Nanobody mutations against a bacterial GIY-YIG protein

The target is a bacterial GIY-YIG domain-containing protein.

Target sequence: MTCFVYVLGSAGKARYLTYVGWTLDVERRLAQHNNGSGARSTRGRNWILLHVEQYATRQEAMSREWHLKRDRAFRKSLVRRATAAANISAPHSGTDC

Starting nanobody, numbered sequentially along the chain: QVQLVESGGGLVQAGGSLRLSCAASGRTSNVISMGWFRQAPGKEREFVAAIHWYGSSTYYADSVKGRFTISRDNAKNTVYLQMNSLKPEDTAVYYCAAGLLELIPKNPEYVDYWGQGTQVTVSS

Predicted structure:
């Protein structure tokens, strides 16, 4: 059995939000969050996957999810990297001018 | 550590087809995106195509849209590039690329791992 712990990001109008969860199927769960059937706190926003980890058991995934929900510094680092990547307009732009 | 191994390159006539494979091994669980870049002699490495590892999103350079198709097989940790209607201008070394965050490997600064490359030569 393969379990996943994940962090989602959403740029939003006022602030960048993150969401931490675990699942057996990342693709399906991400789609649920984006169509409003995921969680109450994720409704009404567009979400991208910032981070994923794989674990062999539900217990390991649930424990990691708990720690990630409390690790604001790590989640902020994910947001910073995602924000920097979004500011780049094209592949091989080289035009960093 | 993630290692990427490309295969499927070779010589093909213009108008022909070729399928590239890139197998990922090592600590692949955190890979969120994979894709392909290419480098022709005397030119910079350029983006070709990318795929989200946990979604349906695909991305293509304008020069290959409609001719190339990227796909994935997560059970094999492998991404494929189906290249149809090949032109001499497609001649290059093709590099597999992988990203560990939700970064589209369109920007080489955000590519975390590179393969060694496979040669594709399109003759008339």
């Amino acid at each position: 059995m393969t379990c996943f712990v994940y962090v989602l990001g959403s740029a939003g109008k006022a602030r960048y939000l993150t969401y931490v969860g675990w699942t057996l199927d990342v693709e399906r769960r991400l789609a649920q969050h984006n169509n409003g059937s995921g969680a109450r706190s994720t409704r009404g926003r567009n979400w991208i996957l910032l981070h994923v980890e794989q674990y062999a058991t539900r217990q390991e995934a649930m424990s990691r999810e708990w720690h990630l929900k409390r690790d604001r510094a790590f989640r902020k680092s994910l947001v910073r990297r995602a924000t920097a990547a979004a500011n780049i307009s094209a592949p091989h732009s080289g035009t960093d001018c | 550590q993630v290692q990427l191994v490309e295969s499927g390159g070779g010589l093909v006539q213009a108008g022909g087809s070729l399928r590239l494979s890139c197998a990922a091994s090592g600590r692949t669980s955190n890979v969120i995106s994979m894709g392909w870049f290419r480098q022709a002699p005397g030119k910079e490495r350029e983006f070709v195509a990318a795929i989200h590892w946990y979604g349906s999103s695909t991305y293509y350079a304008d020069s290959v849209k409609g001719r190339f198709t990227i796909s994935r097989d997560n059970a094999k940790n492998t991404v494929y590039l189906q290249m149809n209607s090949l032109k001499p201008e497609d001649t290059a070394v093709y590099y597999c690329a992988a990203g560990l965050l939700e970064l589209i490997p369109k920007n080489p600064e955000y590519v975390d791992y590179w393969g060694q490359g496979t040669q594709v030569t399109v003759s008339s």

All structures and binding effects here are computational predictions, not measurements.

Q: Binder H52 in CDR2 rests on target L49, while binder V31, S33 and G99 have no steady target contact. Does binding survive V31->I + S33->I + H52->M + G99->I intact?

A: Yes, and predicted binding improves greatly, so this variant becomes the reference for further mutations. M52 only grazes target L49, and the new isoleucines make no lasting contact. However, the pose shifts: binder Y54 reaches target F4, binder L101 reaches target A82, and binder E102 gains a backbone-to-backbone hydrogen bond with target L49. The benefit may be indirect, and no single mutation can be credited.

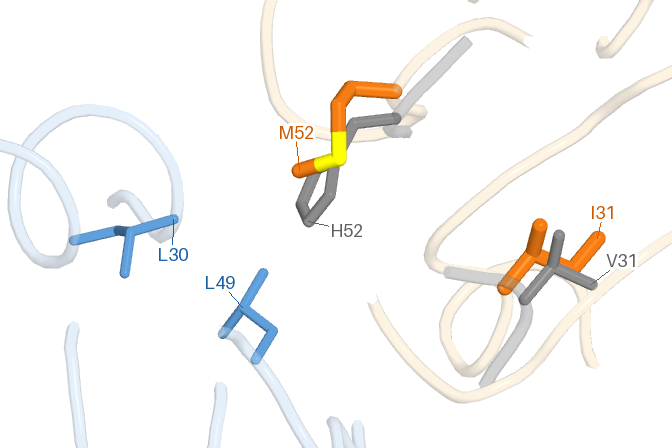
H52->M and V31->I are shown with target L30 and L49, with old side chains gray, new ones orange and target residues blue. Only one of the repeated predictions is pictured each time, with dashes for its possible hydrogen bonds; the text counts only contacts that most of the models share.

Q: Binder S56 in CDR2 just brushes target E27. How does S56->Y look for binding?

A: Unremarkable, with predicted binding about unchanged, so the reference stays. The tyrosine lies against target E27, but a ring probably gains little from a charged partner.

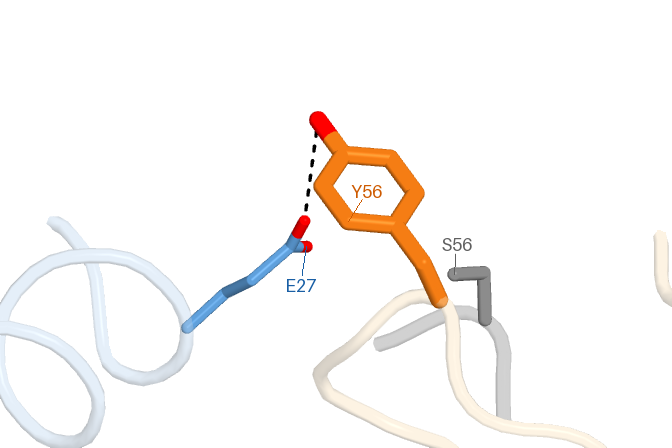
S56->Y is shown with target E27.

Q: Binder E102 in CDR3 sits against target I48 and L49, hydrogen bonding to the L49 backbone through both its backbone and its side chain. What does E102->L do to affinity?

A: It sharply lowers predicted affinity, and E102 is kept. The variant has no reliable modelled pose. Leucine's side chain cannot hydrogen bond, so the mutation probably removes an anchor.

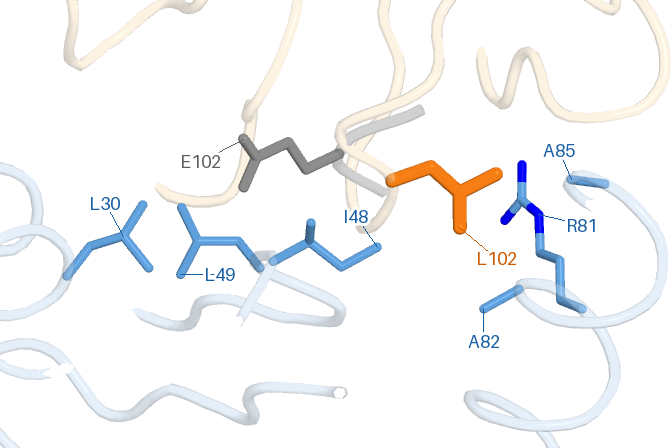
E102->L is overlaid on the reference pose near target I48, L49 and R81.

Q: Binder L103 in CDR3 contacts target A85, on a helix. Does binding survive L103->M intact?

A: Yes, predicted binding is about the same, and the reference keeps leucine. Methionine meets the same alanine, suggesting that either hydrophobic side chain serves.

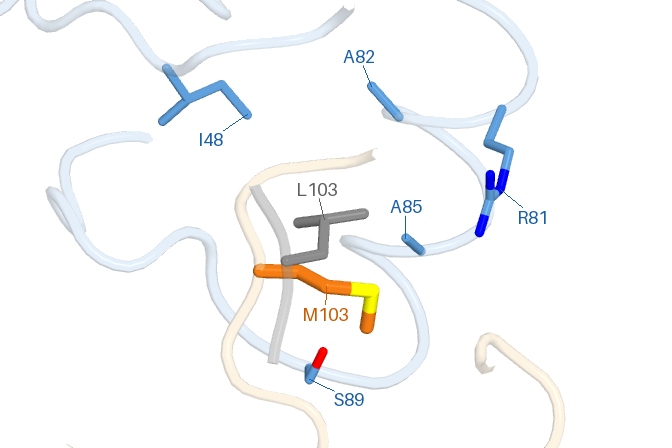
L103->M is shown with target I48, A82 and A85.

Q: Binder G55 in CDR2 lightly touches target E27. How does G55->Y look for binding?

A: Poor; predicted binding deteriorates greatly, and glycine stays. The tyrosine presses against target E27 and L30, so added contact does not explain the result. The loop may need glycine's small size or backbone freedom.

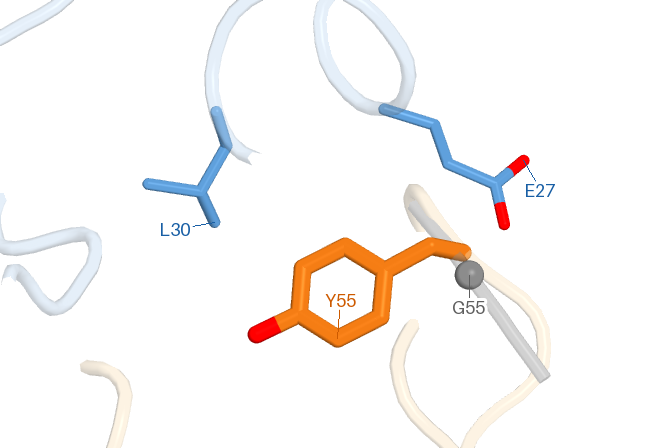
G55->Y is shown with target E27 and L30.

Q: Binder L101 in CDR3 lies against target L50, R81 and A82. What does L101->Y do to affinity?

A: It raises predicted affinity, and this variant becomes the reference. Y101 keeps target L50 and R81 and trades A82 for A85. Binder N30 gains a hydrogen bond to the target V52 backbone, and binder P105 replaces L103 against target A85. The ring may suit this spot between strand and helix because it can cover both a leucine and an arginine.

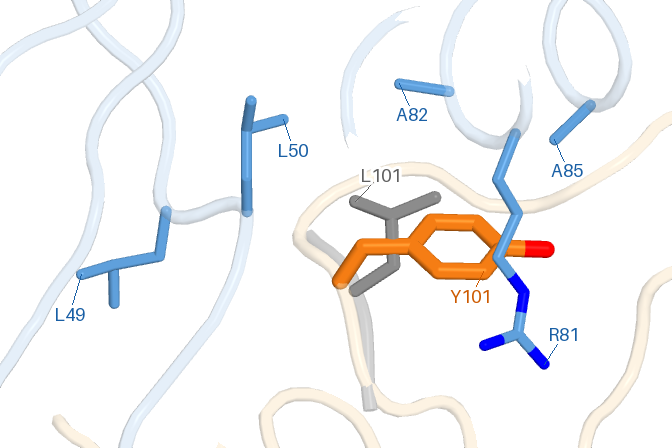
L101->Y is shown with target L50, R81, A82 and A85.

Q: Binder S29 touches target Q54, and binder Y54 touches target F4, V26 and V52. In CDR3, Y101 meets target L50, R81 and A85, and Y110 meets target A84 and A85. Does binding survive S29->H + Y54->R + Y101->I + Y110->A intact?

A: No, predicted binding weakens greatly, and the reference stands. H29 keeps its partner, but R54 loses target V52, I101 trades target A85 for A82, and A110 only skims target R81. The binder's N30 hydrogen bond disappears, and its L103 replaces P105 on target A85. Removing three aromatic rings plausibly costs packing, though their shares cannot be separated.

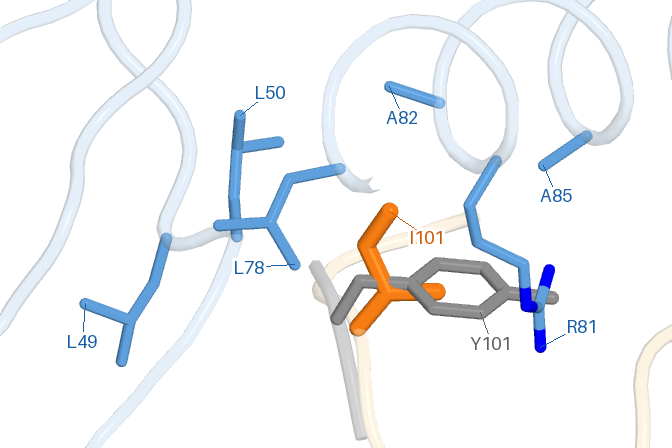
Y101->I is shown with target L50, R81, A82 and A85.

Q: Binder N30 hydrogen bonds to the target V52 backbone. Binder Y101, P105 and Y110 all meet target A85, with Y101 also on target L50 and R81, and Y110 on target A84. How does N30->I + Y101->H + P105->V + Y110->K look for binding?

A: Poor; predicted binding falls steeply, and none of these mutations is kept. No dependable pose emerges. More polar residues at 101 and 110 may suit the alanine-rich helix badly, but no cause is isolated.

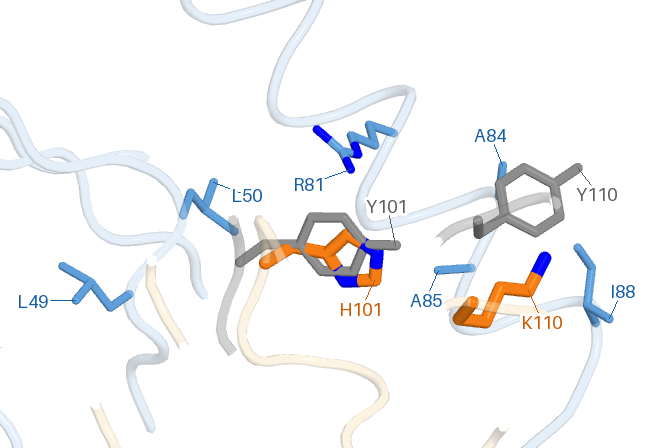
Y101->H and Y110->K are shown with target L50, R81, A84 and A85.

Q: With Y101 now beside it, binder E102 still contacts target I48 and L49 and bonds to the L49 backbone. What does E102->L do to affinity here?

A: It lowers predicted affinity greatly, and the reference is unchanged. The binder again cannot be placed with confidence, suggesting that the neighboring tyrosine cannot make up for the glutamate's hydrogen bond.

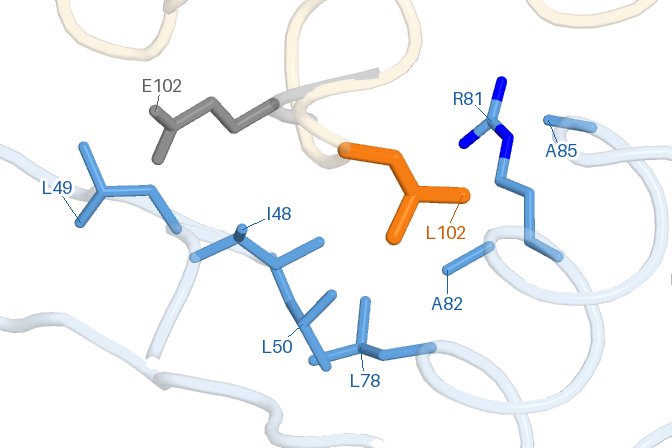
E102->L is overlaid on the reference pose near target I48, L49 and L50.

Q: Binder Y54 in CDR2 covers target F4, V26 and V52. Does binding survive Y54->H intact?

A: No, it is predicted to weaken severely, so tyrosine stays. The variant's pose is uncertain. Histidine is smaller and more polar, and probably covers this hydrophobic patch poorly.

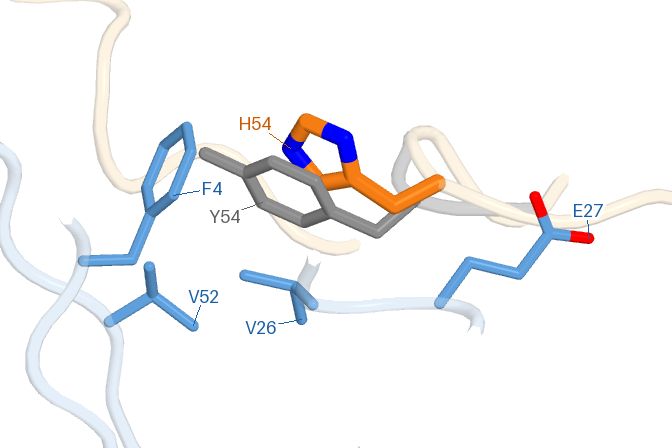
Y54->H is overlaid on the reference pose near target F4, V26 and V52.

Q: Binder P105 in CDR3 rests on target A85. How does P105->K look for binding?

A: Poor; computed binding deteriorates sharply, and proline is retained. There is no trustworthy pose from which to read contacts. Proline restricts the backbone and may hold CDR3 in a shape that flexible, charged lysine does not support.

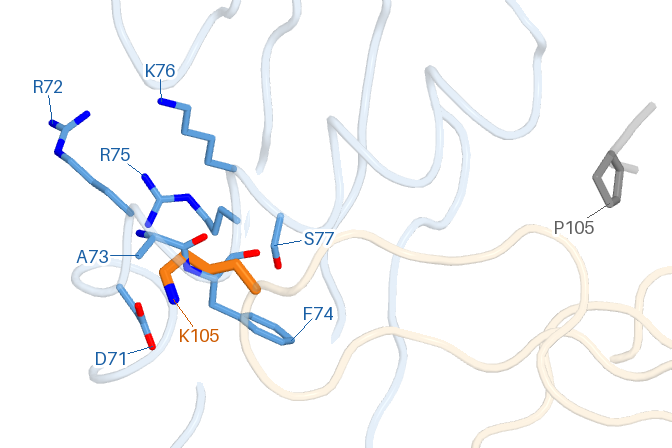
P105->K is overlaid on the reference pose, with target residues D71 through S77.

Q: Binder W53 in CDR2 has no steady contact with the target. What does W53->L do to affinity?

A: It raises predicted affinity, making this variant the reference. L53 has no steady contact either, but its neighbors M52 and Y54 both settle onto target L49. Meanwhile, binder N30 loses its hydrogen bond and binder P105 eases off target A85. The smaller side chain may let CDR2 sit better against the target strand.

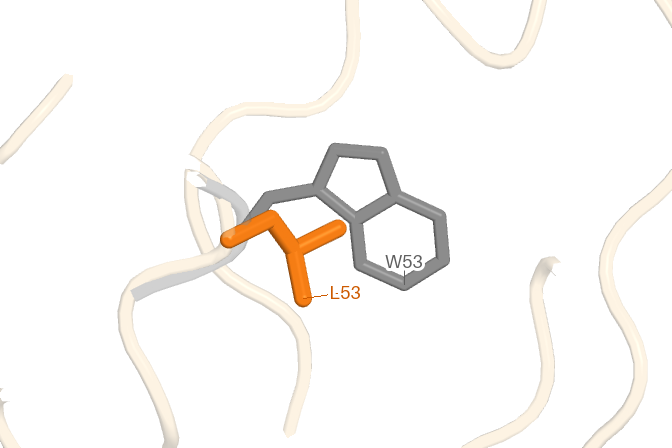
W53->L is shown, with no target residue near enough to draw.

Q: In the reference carrying L53, binder E102 keeps its contacts with target I48 and L49, including the hydrogen bonds. Does binding survive E102->L intact in this setting?

A: No, predicted binding weakens greatly, and glutamate remains. No convincing pose is found, so the added CDR2 packing on target L49 apparently cannot replace the polar anchor.

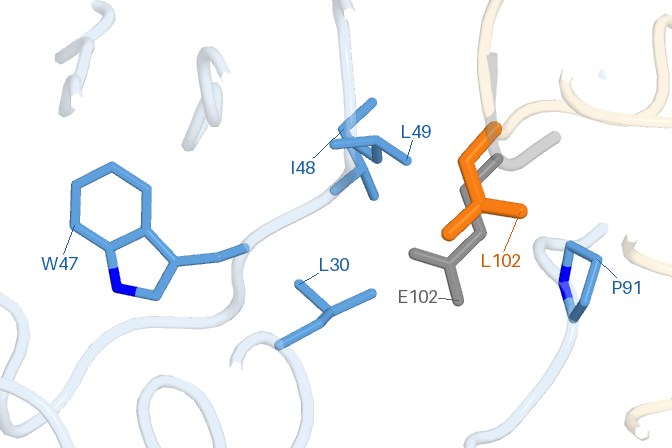
E102->L is shown with target W47, I48 and L49.

Q: Binder S29 contacts target Q54, and binder L103 contacts target I48 and A82. Binder G55 grazes target E27, and binder L100 grazes target L50, H51 and R81. How does S29->P + G55->F + L100->F + L103->I look for binding?

A: Poor; predicted binding declines, and the reference holds. P29 keeps its partner, F55 meets target E27, L30 and L49, F100 only skims target L50 and H51, and I103 adds target A85 and A86. Binder M52 loses its hold on target L49. Replacing glycine is a plausible cause, given G55->Y, but this variant does not isolate it.

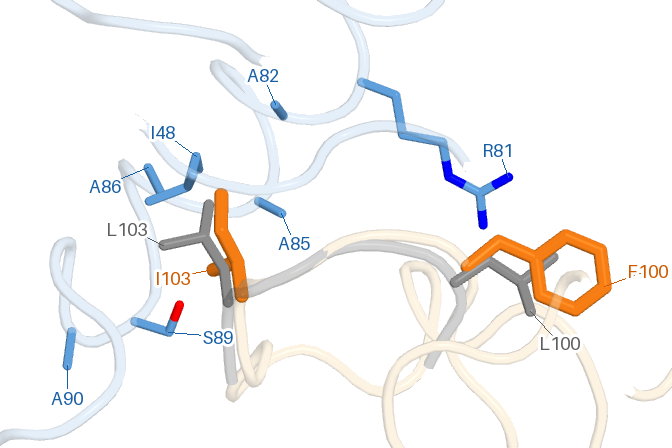
L103->I and L100->F are shown with target I48, R81, A82, A85 and A86.

Q: Binder E102 lies along target I48 and L49, bonded to the L49 backbone. What does E102->V do to affinity?

A: It lowers expected affinity sharply, and the variant is set aside. As with leucine, the pose is unresolved. Both nonpolar replacements fare badly despite their different sizes, which points to the missing carboxylate.

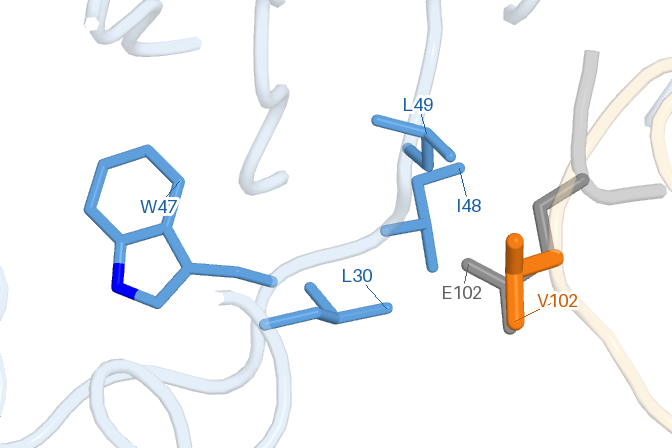
E102->V is shown with target L30, W47, I48 and L49.

Q: Binder L103 sits against target I48 and A82. Does binding survive L103->I alone?

A: Yes, predicted binding is essentially intact, and the reference keeps leucine. Isoleucine holds both contacts and adds target A85 and A86 without clear benefit. Together with L103->M, this suggests a position tolerant of similarly sized hydrophobic residues.

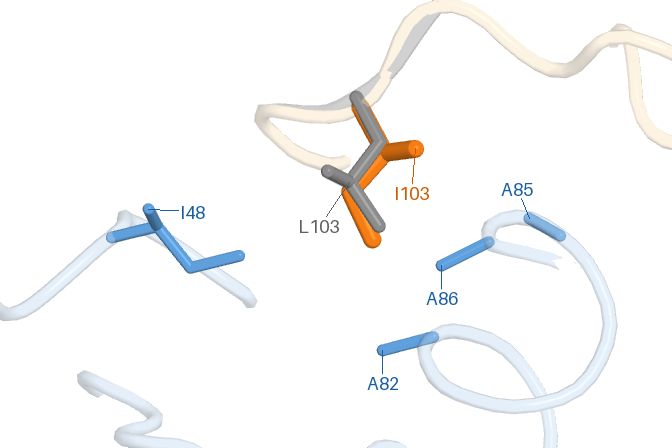
L103->I is shown with target I48, A82, A85 and A86.

Q: Binder G55 and P105 brush target E27 and A85, respectively. Binder Y101 contacts target L50, R81 and A85, and binder D112 forms a salt bridge with target R81. How does G55->Q + Y101->M + P105->L + D112->E look for binding?

A: Poor; modelled binding deteriorates greatly, and the reference stays. Q55 meets target L30, M101 meets target L50, L78, R81 and A82, L105 has no steady partner, and E112 keeps the salt bridge. Binder S56 gains a hydrogen bond to target E27, and binder L103 moves from target I48 to A85. Binder M52 and Y110 lose target L49 and A84, respectively. Replacing the glycine, tyrosine and proline together may reshape both loops.

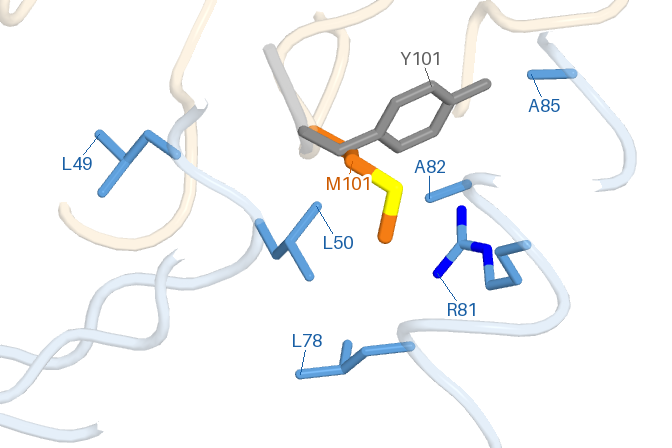
Y101->M is shown with target L50, L78, R81 and A82.

Q: Binder N30 grazes target V52 and E53, and binder N107 has no steady contact. Binder Y54 covers target F4, V26, L49 and V52, and binder Y110 covers target A84 and A85. What does N30->Y + Y54->F + N107->V + Y110->F do to affinity?

A: It lowers predicted affinity, so nothing is carried forward. Both phenylalanines keep the tyrosines' partners, Y30 lies against target H51 and E53, and V107 reaches target I88. These contacts do not explain the decline.

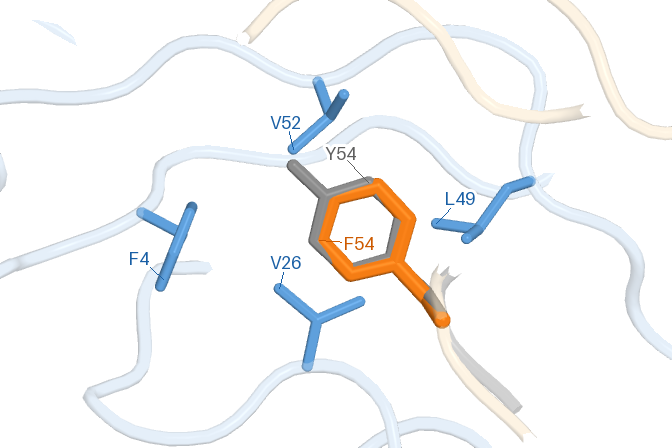
Y54->F is shown with target F4, V26, L49 and V52.

Q: Binder I32 in CDR1 rests on target strand residues L49, H51 and V52. Does binding survive I32->L intact?

A: No, predicted binding weakens greatly, and isoleucine stays. L32 trades target H51 for L50. Binder N107 gains target I88, but binder M52 and Y101 lose target L49 and L50, respectively. Moving the side chain's branch point seems to disturb the fit of the neighboring loops.

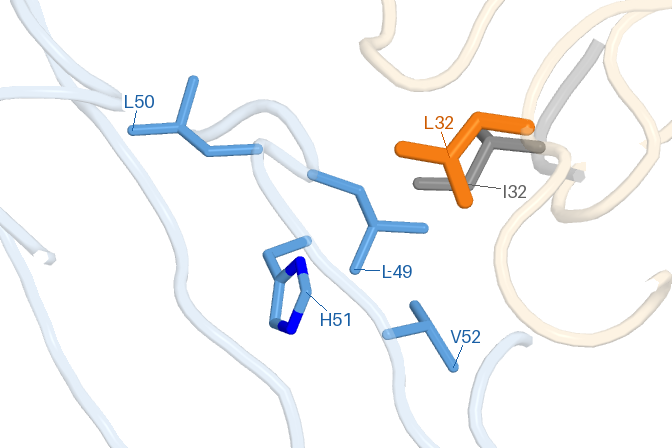
I32->L is shown with target L49, L50, H51 and V52.

The best design overall carries V31->I + S33->I + H52->M + W53->L + G99->I + L101->Y. It is predicted to bind far better than the starting nanobody, and its interface is modelled with confidence.

Final sequence: QVQLVESGGGLVQAGGSLRLSCAASGRTSNIIIMGWFRQAPGKEREFVAAIMLYGSSTYYADSVKGRFTISRDNAKNTVYLQMNSLKPEDTAVYYCAAILYELIPKNPEYVDYWGQGTQVTVSS

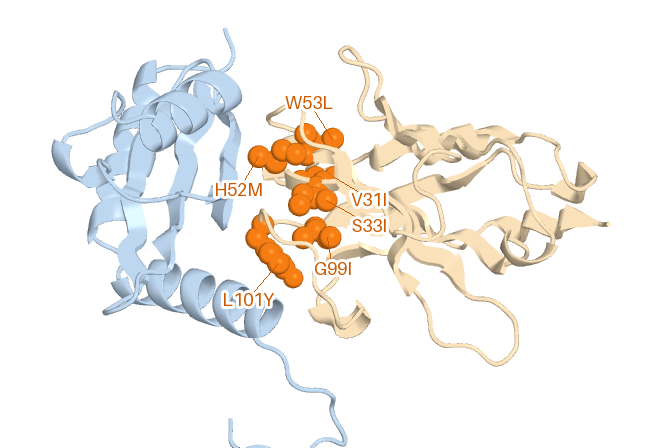
The final complex is shown with the target pale blue, the binder pale orange and the side chains that differ from the start as orange spheres.

The predictions favor a binder that covers the target strand from I48 to Q54 and the helix around R81 to A85. On the strand, they favor binder E102 for hydrogen bonding to the target L49 backbone, with binder I32 and M52 packed nearby and binder Y54 over target F4, V26, L49 and V52. Toward the helix, they favor binder Y101 spanning target L50, R81 and A85, and a medium hydrophobic residue at binder 103. Binder Y110 on the helix alanines, D112 paired with target R81, and S29 on target Q54 complete the interface, though none is tested alone.

Within the binder's loops, the predictions favor glycine at 55, proline at 105 and leucine over tryptophan at 53, although these barely engage the target, if at all. They argue against nonpolar replacements at 102, bulk at 55, histidine at 54, lysine at 105 and even leucine at 32. Extra contacts alone do not ensure better predicted binding.